Single substitutions in an antibody Fv against a MoaD/ThiS family protein

The target was a MoaD/ThiS family protein from Bacillaceae, possibly one domain of it. The site lay mostly on its strands and the adjoining loops. All structures and outcomes here were computed, so even the plausible binding effects remain untested predictions.

Target sequence: MSVQITFSGSLVNQSTPEVWNVLEEEFESVILLLKKEKPSLYKKIIDSNGNFRSFVGVYLNGTQLEGHFKDIKLRQNDEVLFIGSVAGG

Starting Fv: VH: EVQLVESGGGLVQPGGSLRLSCAASGYPFEYFYMHWVRQAPGKGLEWVGMIQPQNGDTRFNPNFKDRFTISADTSKNTAYLQMNSLRAEDTAVYYCATSFSTPSYLNYWGQGTLVTVSS VL: DIQMTQSPSSLSASVGDRVTITCKSSQSITDSKNGSNYLAWYQQKPGKAPKLLIYWADRLQSGVPSRFSGSGSGTDFTLTISSLQPEDFATYYCQQFRTLPLTFGQGTKVEIK

This is the structural model for those sequences.
């Protein structure tokens, strides 16, 4: 079971993306892992109500997620992309 | 919503050259692969090649490697297919299409642009 | 290169029919370690671009009706339309993504009877 998570370079303030390979089967578990491992990045992505911030794009298998993630199951080979709406190049 | 718009198709004589453009919007262009796929009239789909716009890396179907090149301009969210030494068998509708990874299925497709190679 | 062969090349069917299209690869497109199937299905209507229906052999793309389903492993794969609708008359293509170059089946045209 492997899911690839990509954080755009603009979101992590780097020239290259940050990539994770994880075993989580629930999208919410990825968010909890993010909160644990990268709390400042978590705060950039997730608002105080636990929703994606409006200026963050989140894509699952190339399709944009519309702000709700608690019911989303993850499967082998799923690919998630987080990107900020404004990027320093 | 993702939009891919191909342009630059037209009539060209054998041996000629043509550059196709694929203007992209509605997704983070530099993080997705861009592919070119063609379809000859009444025929199936043939993969031409792809580019990773972030770093410029390309891969080609060996049948096209020496005649076609693929490039991208991330400042314009546009990919290009440069076709040289065109032949009658290159007559086709050319589509651009995206994927997040490689090798991969193709998430979104443009509407295509027709290239006709004829004397 | 991995060649993809579809059957049938065309078929005629009525609204409400169950339609089955098969796709065979020249070598296995199943991952030996995790069992994943590197196969996608596309729908193409006349004058339009292909549209992704199914990926990883059996996963439905967002917005695709549940009457579409995919199955198979190894070299043998199937697209099923459980109850054909008027908007389903189109040409269907399978595609392997195990290796480059990406390759497609020759297509199966589904026509109204």

Residues were numbered sequentially along each chain, with no antibody numbering scheme. At the start, the heavy chain lay against target strand residues Y59, E79, L81 and I83 and the turn at N61 and G62, while the light chain met the polar loop from R75 to D78. Each mutant was compared with the parent, meaning the best design up to that point.

Once Y was changed to L at heavy-chain position 105, the Fv was predicted to grip the target far more loosely than the parent did. This CDR-H3 tyrosine had only grazed target N61, and the mutant could not be placed on the target with confidence. So light a contact did not explain the loss; the ring may have supported the loop itself.

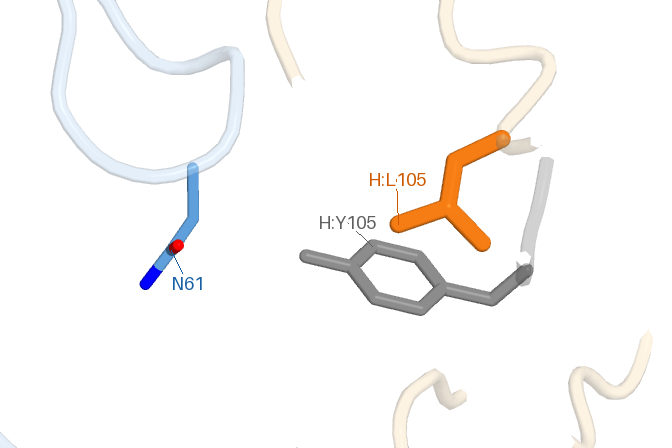
Heavy-chain Y105 (gray) changed to L (orange), with target N61 (blue). Here and below, any dashes link polar atoms that lie close in one sampled model; the text follows the consensus of the predictions, so the two can differ.

Tried S to Y at light-chain position 36; modelled binding dropped sharply. The serine, in CDR-L1, had hydrogen-bonded to target N77, whereas the tyrosine mutant had no reliable binding pose. A large ring probably could not fit where the short hydroxyl side chain had met the target loop.

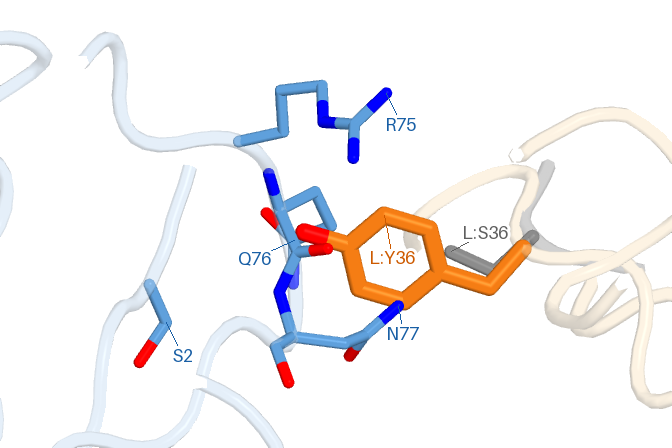
Light-chain S to Y at position 36, laid onto the earlier design's pose, with target R75, Q76 and N77.

The mutant with S to G at heavy-chain position 101 probably bound about as well as the parent, by prediction. Its CDR-H3 gave up the serine's hydrogen bond to target E79, leaving only a faint contact, and light-chain Y55 stopped packing against target N61. Gains elsewhere may have compensated: heavy-chain Y31 reached target L81, and heavy-chain Y108 hydrogen-bonded to target T63. The parent was retained.

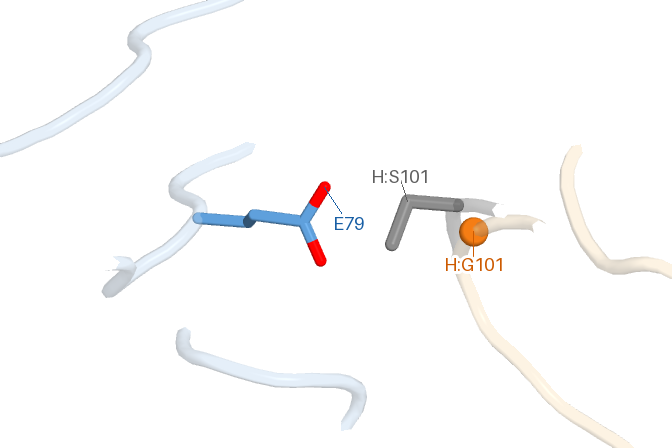
Heavy-chain S to G at position 101, with target E79.

With P changed to I at heavy-chain position 28, the computed grip was much looser. The proline in CDR-H1 had rested on target Y59 and I83, and with isoleucine no dependable pose emerged. Both residues are nonpolar, which suggested that proline's compact shape or its restraint of the backbone mattered here.

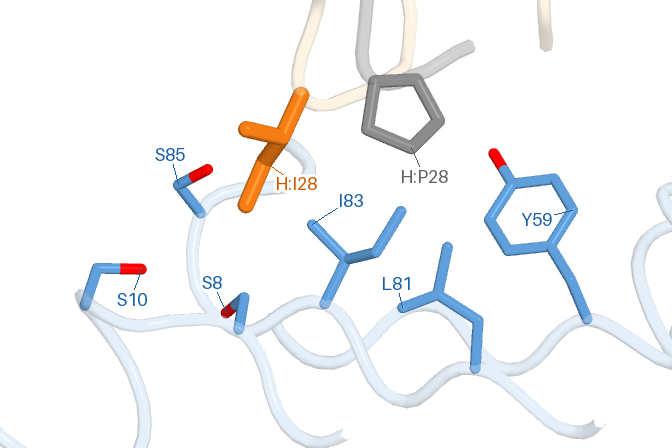
Heavy-chain P to I at position 28, with target residues including Y59, L81 and I83.

Tried Y to K at light-chain position 55; predicted binding fell steeply. This framework tyrosine had both packed against target N61 and hydrogen-bonded to it. The lysine mutant's placement was uncertain, but a flexible, charged chain was likely a poor replacement for a flat ring, particularly near the positive charge of target R75.

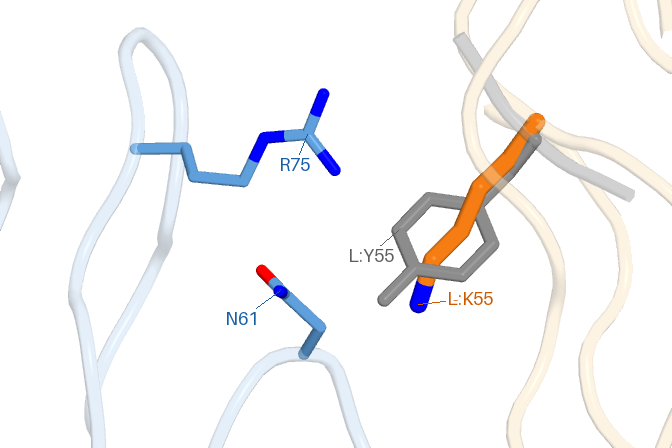
Light-chain Y to K at position 55, with target N61 and R75.

The Y to N mutant at heavy-chain position 27 was expected to bind about equally well. Old and new CDR-H1 side chains alike only brushed target Y59, so the ring apparently added little to the interface. Heavy-chain Y31 picked up target L81 and heavy-chain F100 picked up target G62, with no net benefit, and the starting design remained the parent.

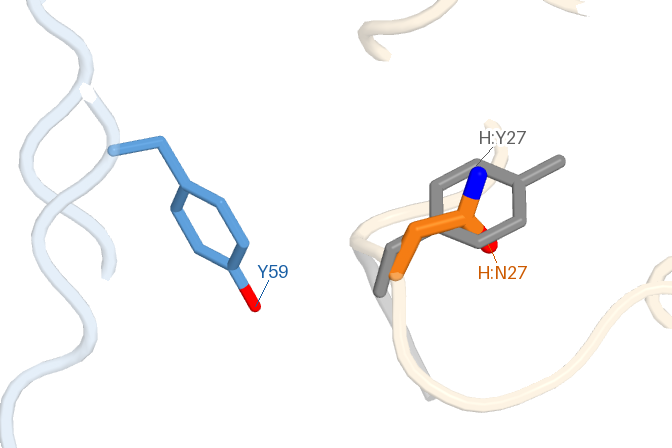
Heavy-chain Y to N at position 27, with target Y59.

Once N was changed to L at heavy-chain position 107, the Fv was predicted to hold the target more tightly. In CDR-H3, the asparagine's hydrogen bond to the backbone of target N61 gave way to leucine packing against target G62. Heavy-chain Y31 also reached target L81, while light-chain Y55 lost its packing on target N61. A nonpolar side chain may have suited this spot because it costs less to take out of water than an amide. This mutant became the parent.

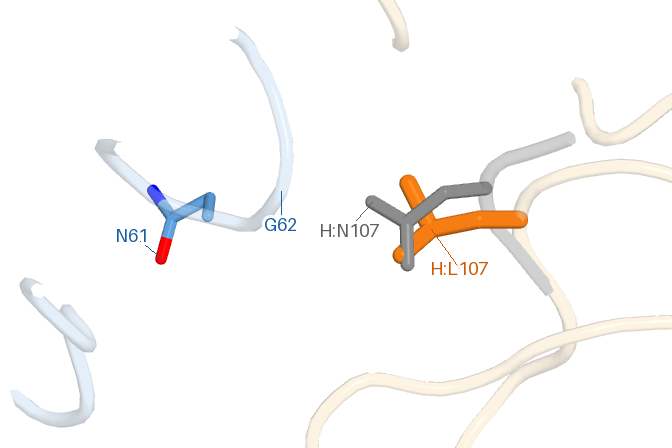
Heavy-chain N to L at position 107, with target N61 and G62.

Tried Q to L at heavy-chain position 54; binding rose in the model. The CDR-H2 glutamine had made no lasting contact, but leucine packed against target P17, and heavy-chain Y31 gained a hydrogen bond to the backbone of target G9. Proline's hydrocarbon ring is a natural partner for leucine, and the pairing plausibly steadied this edge of the interface. The substitution was carried forward alongside heavy-chain L107.

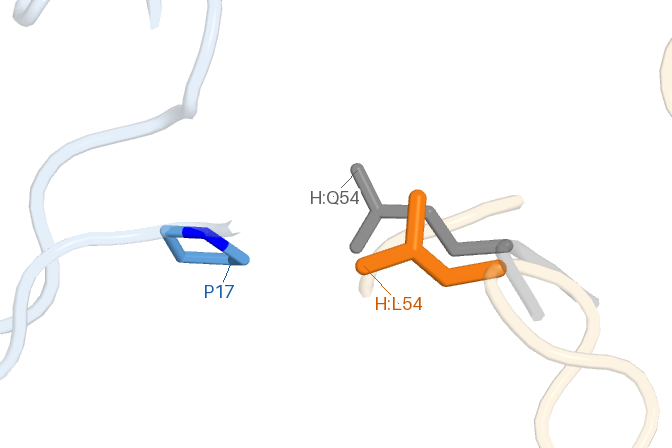
Heavy-chain Q to L at position 54, with target P17.

The F to P mutant at heavy-chain position 32 likely bound less well, as computed. The CDR-H1 phenylalanine had lain against target G62, where the lack of a side chain lets a ring approach the backbone, and proline kept no stable contact. Heavy-chain F100 gained packing on target G62 but lost it on target E79, which apparently did not make up for the missing ring.

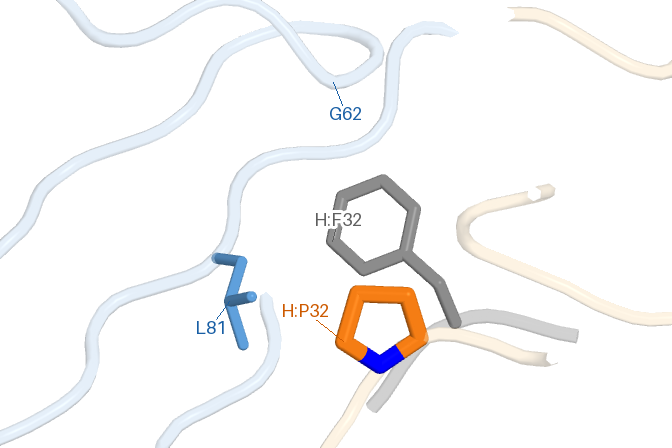
Heavy-chain F to P at position 32, with target G62 and L81.

After P to A at heavy-chain position 28, the predicted grip was looser than the parent's. Alanine still packed against target Y59 and added a backbone hydrogen bond to it, but no longer reached target I83. New packing by heavy-chain F32 on target Y59, and by heavy-chain F100 on target N61 and G62, did not rescue it. With both a larger and a smaller replacement faring worse, the proline ring itself seemed to matter.

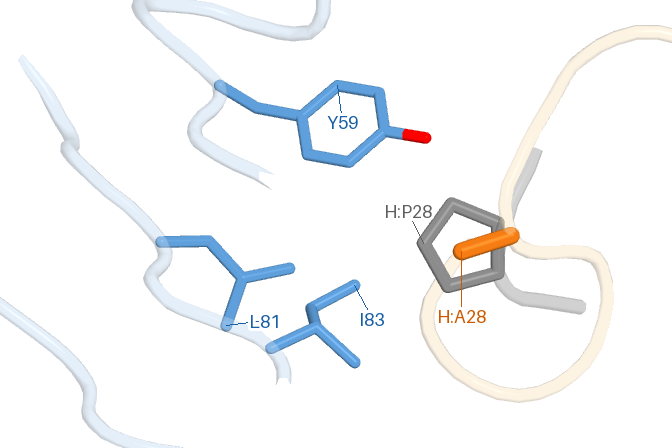
Heavy-chain P to A at position 28, with target Y59, L81 and I83.

Tried S to G at light-chain position 36; computed binding declined. Without the hydroxyl, this position lost its hydrogen bond to target N77 and was left scarcely in contact. Light-chain N34 bonded to target N77 instead, but that was seemingly an incomplete replacement, and glycine may also have loosened the loop.

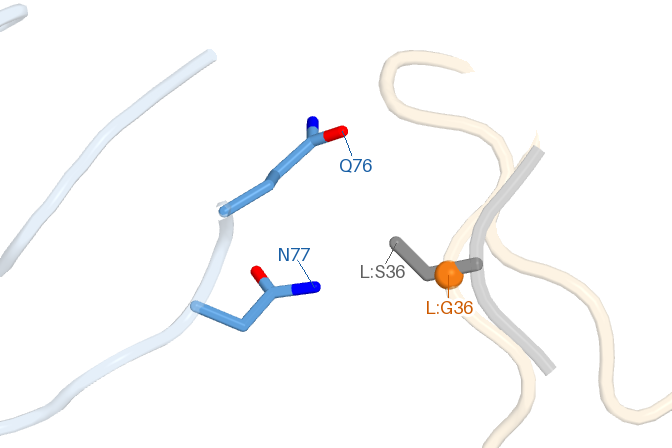
Light-chain S to G at position 36, with target Q76 and N77.

The Y to H mutant at heavy-chain position 31 was predicted to bind worse. In the parent, this CDR-H1 tyrosine packed against target S8, P17, L81 and I83 and hydrogen-bonded to the backbone of target G9. Histidine kept only L81 and I83, and heavy-chain L54 lost target P17 as well. The smaller ring probably could not span the patch or support the nearby leucine contact.

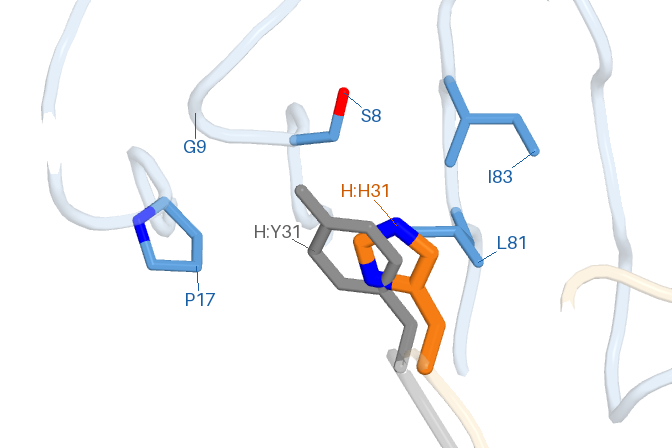
Heavy-chain Y to H at position 31, with target S8, G9, P17, L81 and I83.

Once L was changed to I at heavy-chain position 54, the modelled grip weakened. The packing against target P17 disappeared, along with the hydrogen bond from heavy-chain Y31 to target G9, undoing both contacts that leucine had brought. Isoleucine is similarly hydrophobic but branches closer to the backbone, so shape appeared to decide whether the side chain reached the proline.

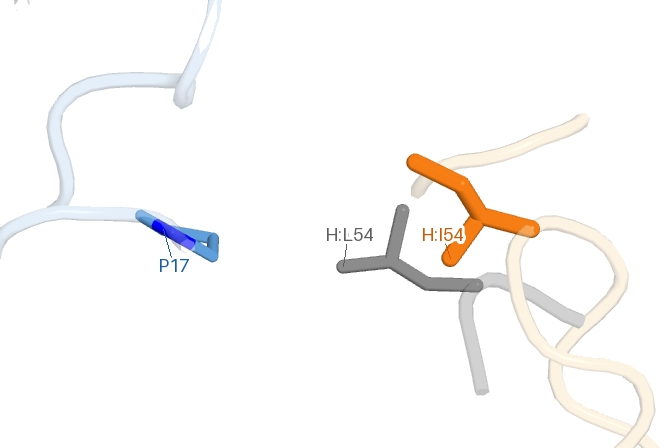
Heavy-chain L to I at position 54, with target P17.

Tried L to I at heavy-chain position 107; predicted binding held steady. Leucine had packed against target G62, while isoleucine only skimmed target N61 and G62. This suggested that nonpolar character counted for more here than that particular contact. Leucine stayed in the parent.

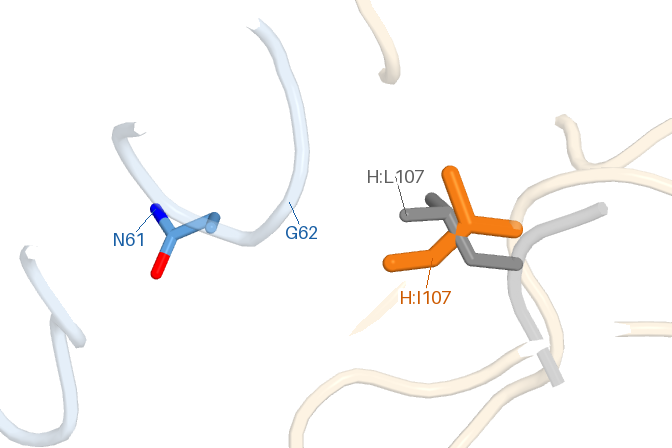
Heavy-chain L to I at position 107, with target N61 and G62.

The S to N mutant at light-chain position 36 was expected to bind far worse. Asparagine preserved the hydrogen bond to target N77 and added one to target Q76, so the contacts did not account for the result. Taken with tyrosine and glycine, it hinted that this position needed both serine's small size and its hydroxyl.

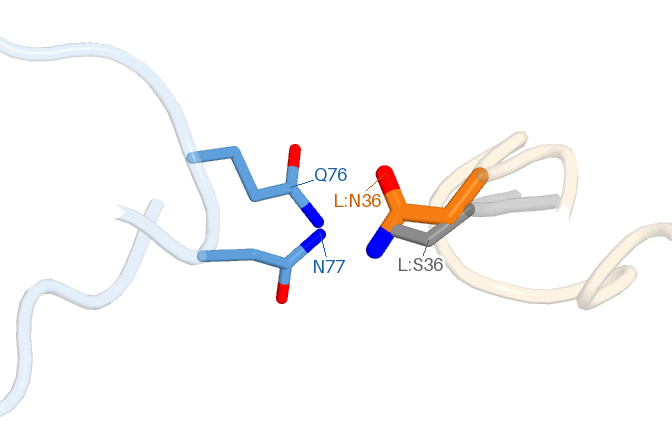
Light-chain S to N at position 36, with target Q76 and N77.

With F changed to E at heavy-chain position 32, the Fv was predicted to hold the target much more weakly. The ring that had covered target G62 was gone, and the mutant found no convincing pose. Like proline, glutamate offered no broad nonpolar face, and it may have paid a further penalty for putting a charge near target L81.

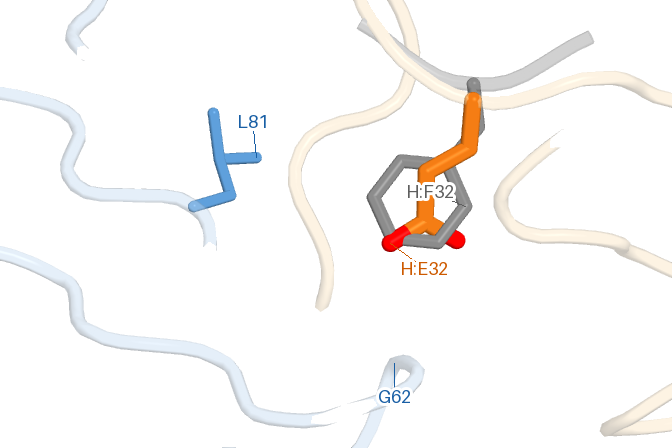
Heavy-chain F to E at position 32, with target G62 and L81.

Tried S to T at heavy-chain position 101; modelled binding increased. Threonine kept the hydrogen bond to target E79 and added another through its backbone. Neighboring heavy-chain F100 gained packing on target Y59, N61 and G62, although heavy-chain L107 lost its packing on G62. Since glycine had been tolerated, the hydroxyl alone seemed an unlikely explanation; threonine's extra methyl group may have settled CDR-H3 against the target strand. The substitution was kept.

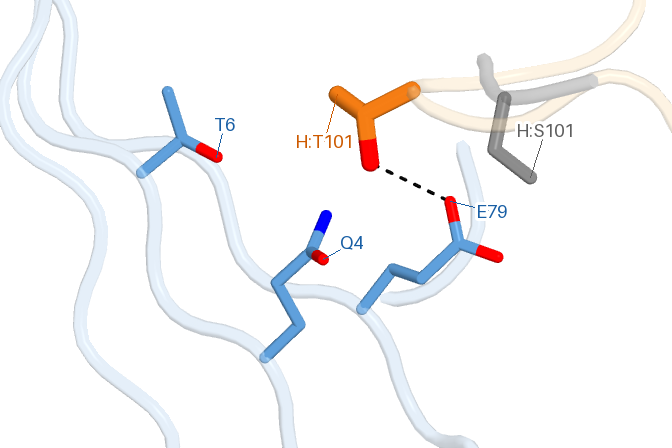
Heavy-chain S to T at position 101, with target Q4, T6 and E79.

That mutant was the best design overall, carrying three heavy-chain substitutions: Q to L at position 54, S to T at position 101 and N to L at position 107. It was predicted to bind far better than the starting Fv, with a confidently modelled interface.

Final Fv: VH: EVQLVESGGGLVQPGGSLRLSCAASGYPFEYFYMHWVRQAPGKGLEWVGMIQPLNGDTRFNPNFKDRFTISADTSKNTAYLQMNSLRAEDTAVYYCATSFTTPSYLLYWGQGTLVTVSS VL: DIQMTQSPSSLSASVGDRVTITCKSSQSITDSKNGSNYLAWYQQKPGKAPKLLIYWADRLQSGVPSRFSGSGSGTDFTLTISSLQPEDFATYYCQQFRTLPLTFGQGTKVEIK

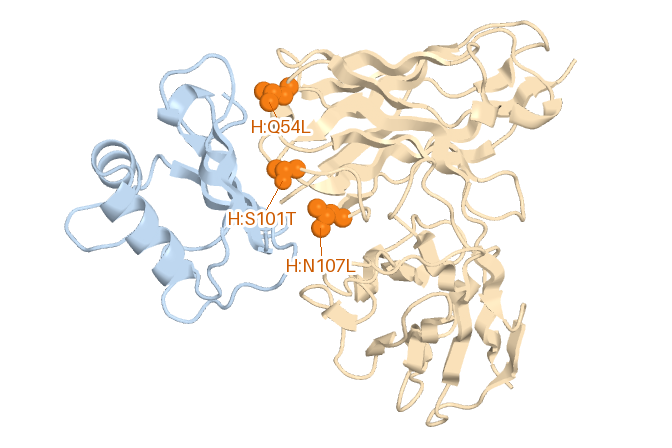
The whole final complex, with the target pale blue, the Fv pale orange and side chains that differ from the start as orange spheres.

For this target, the predictions favored rings and well-fitted nonpolar side chains over the strands and their neighboring loops. Heavy-chain P28 covered target Y59 and I83, heavy-chain Y31 spanned target S8, G9, P17, L81 and I83, and heavy-chain F32 lay on target G62. Target P17 was best met by leucine at heavy-chain position 54, whereas either leucine or isoleucine served at heavy-chain position 107. Heavy-chain F100, never substituted, packed broadly from target Y59 to L81.

At the polar parts of the site, the predictions favored small hydroxyl side chains: threonine at heavy-chain position 101, which joined heavy-chain T102 in bonding to target E79, and serine at light-chain position 36 for target N77. Light-chain N34, W56 and R59, also untested, completed the contacts with that loop, R59 forming a salt bridge with target D78 despite the nearby like charge of target R75. The changes to avoid, by prediction, were a bulkier or absent side chain at light-chain position 36, charge in place of heavy-chain F32 or light-chain Y55, and loss of heavy-chain P28, Y31 or Y105, even though Y105 made little direct contact.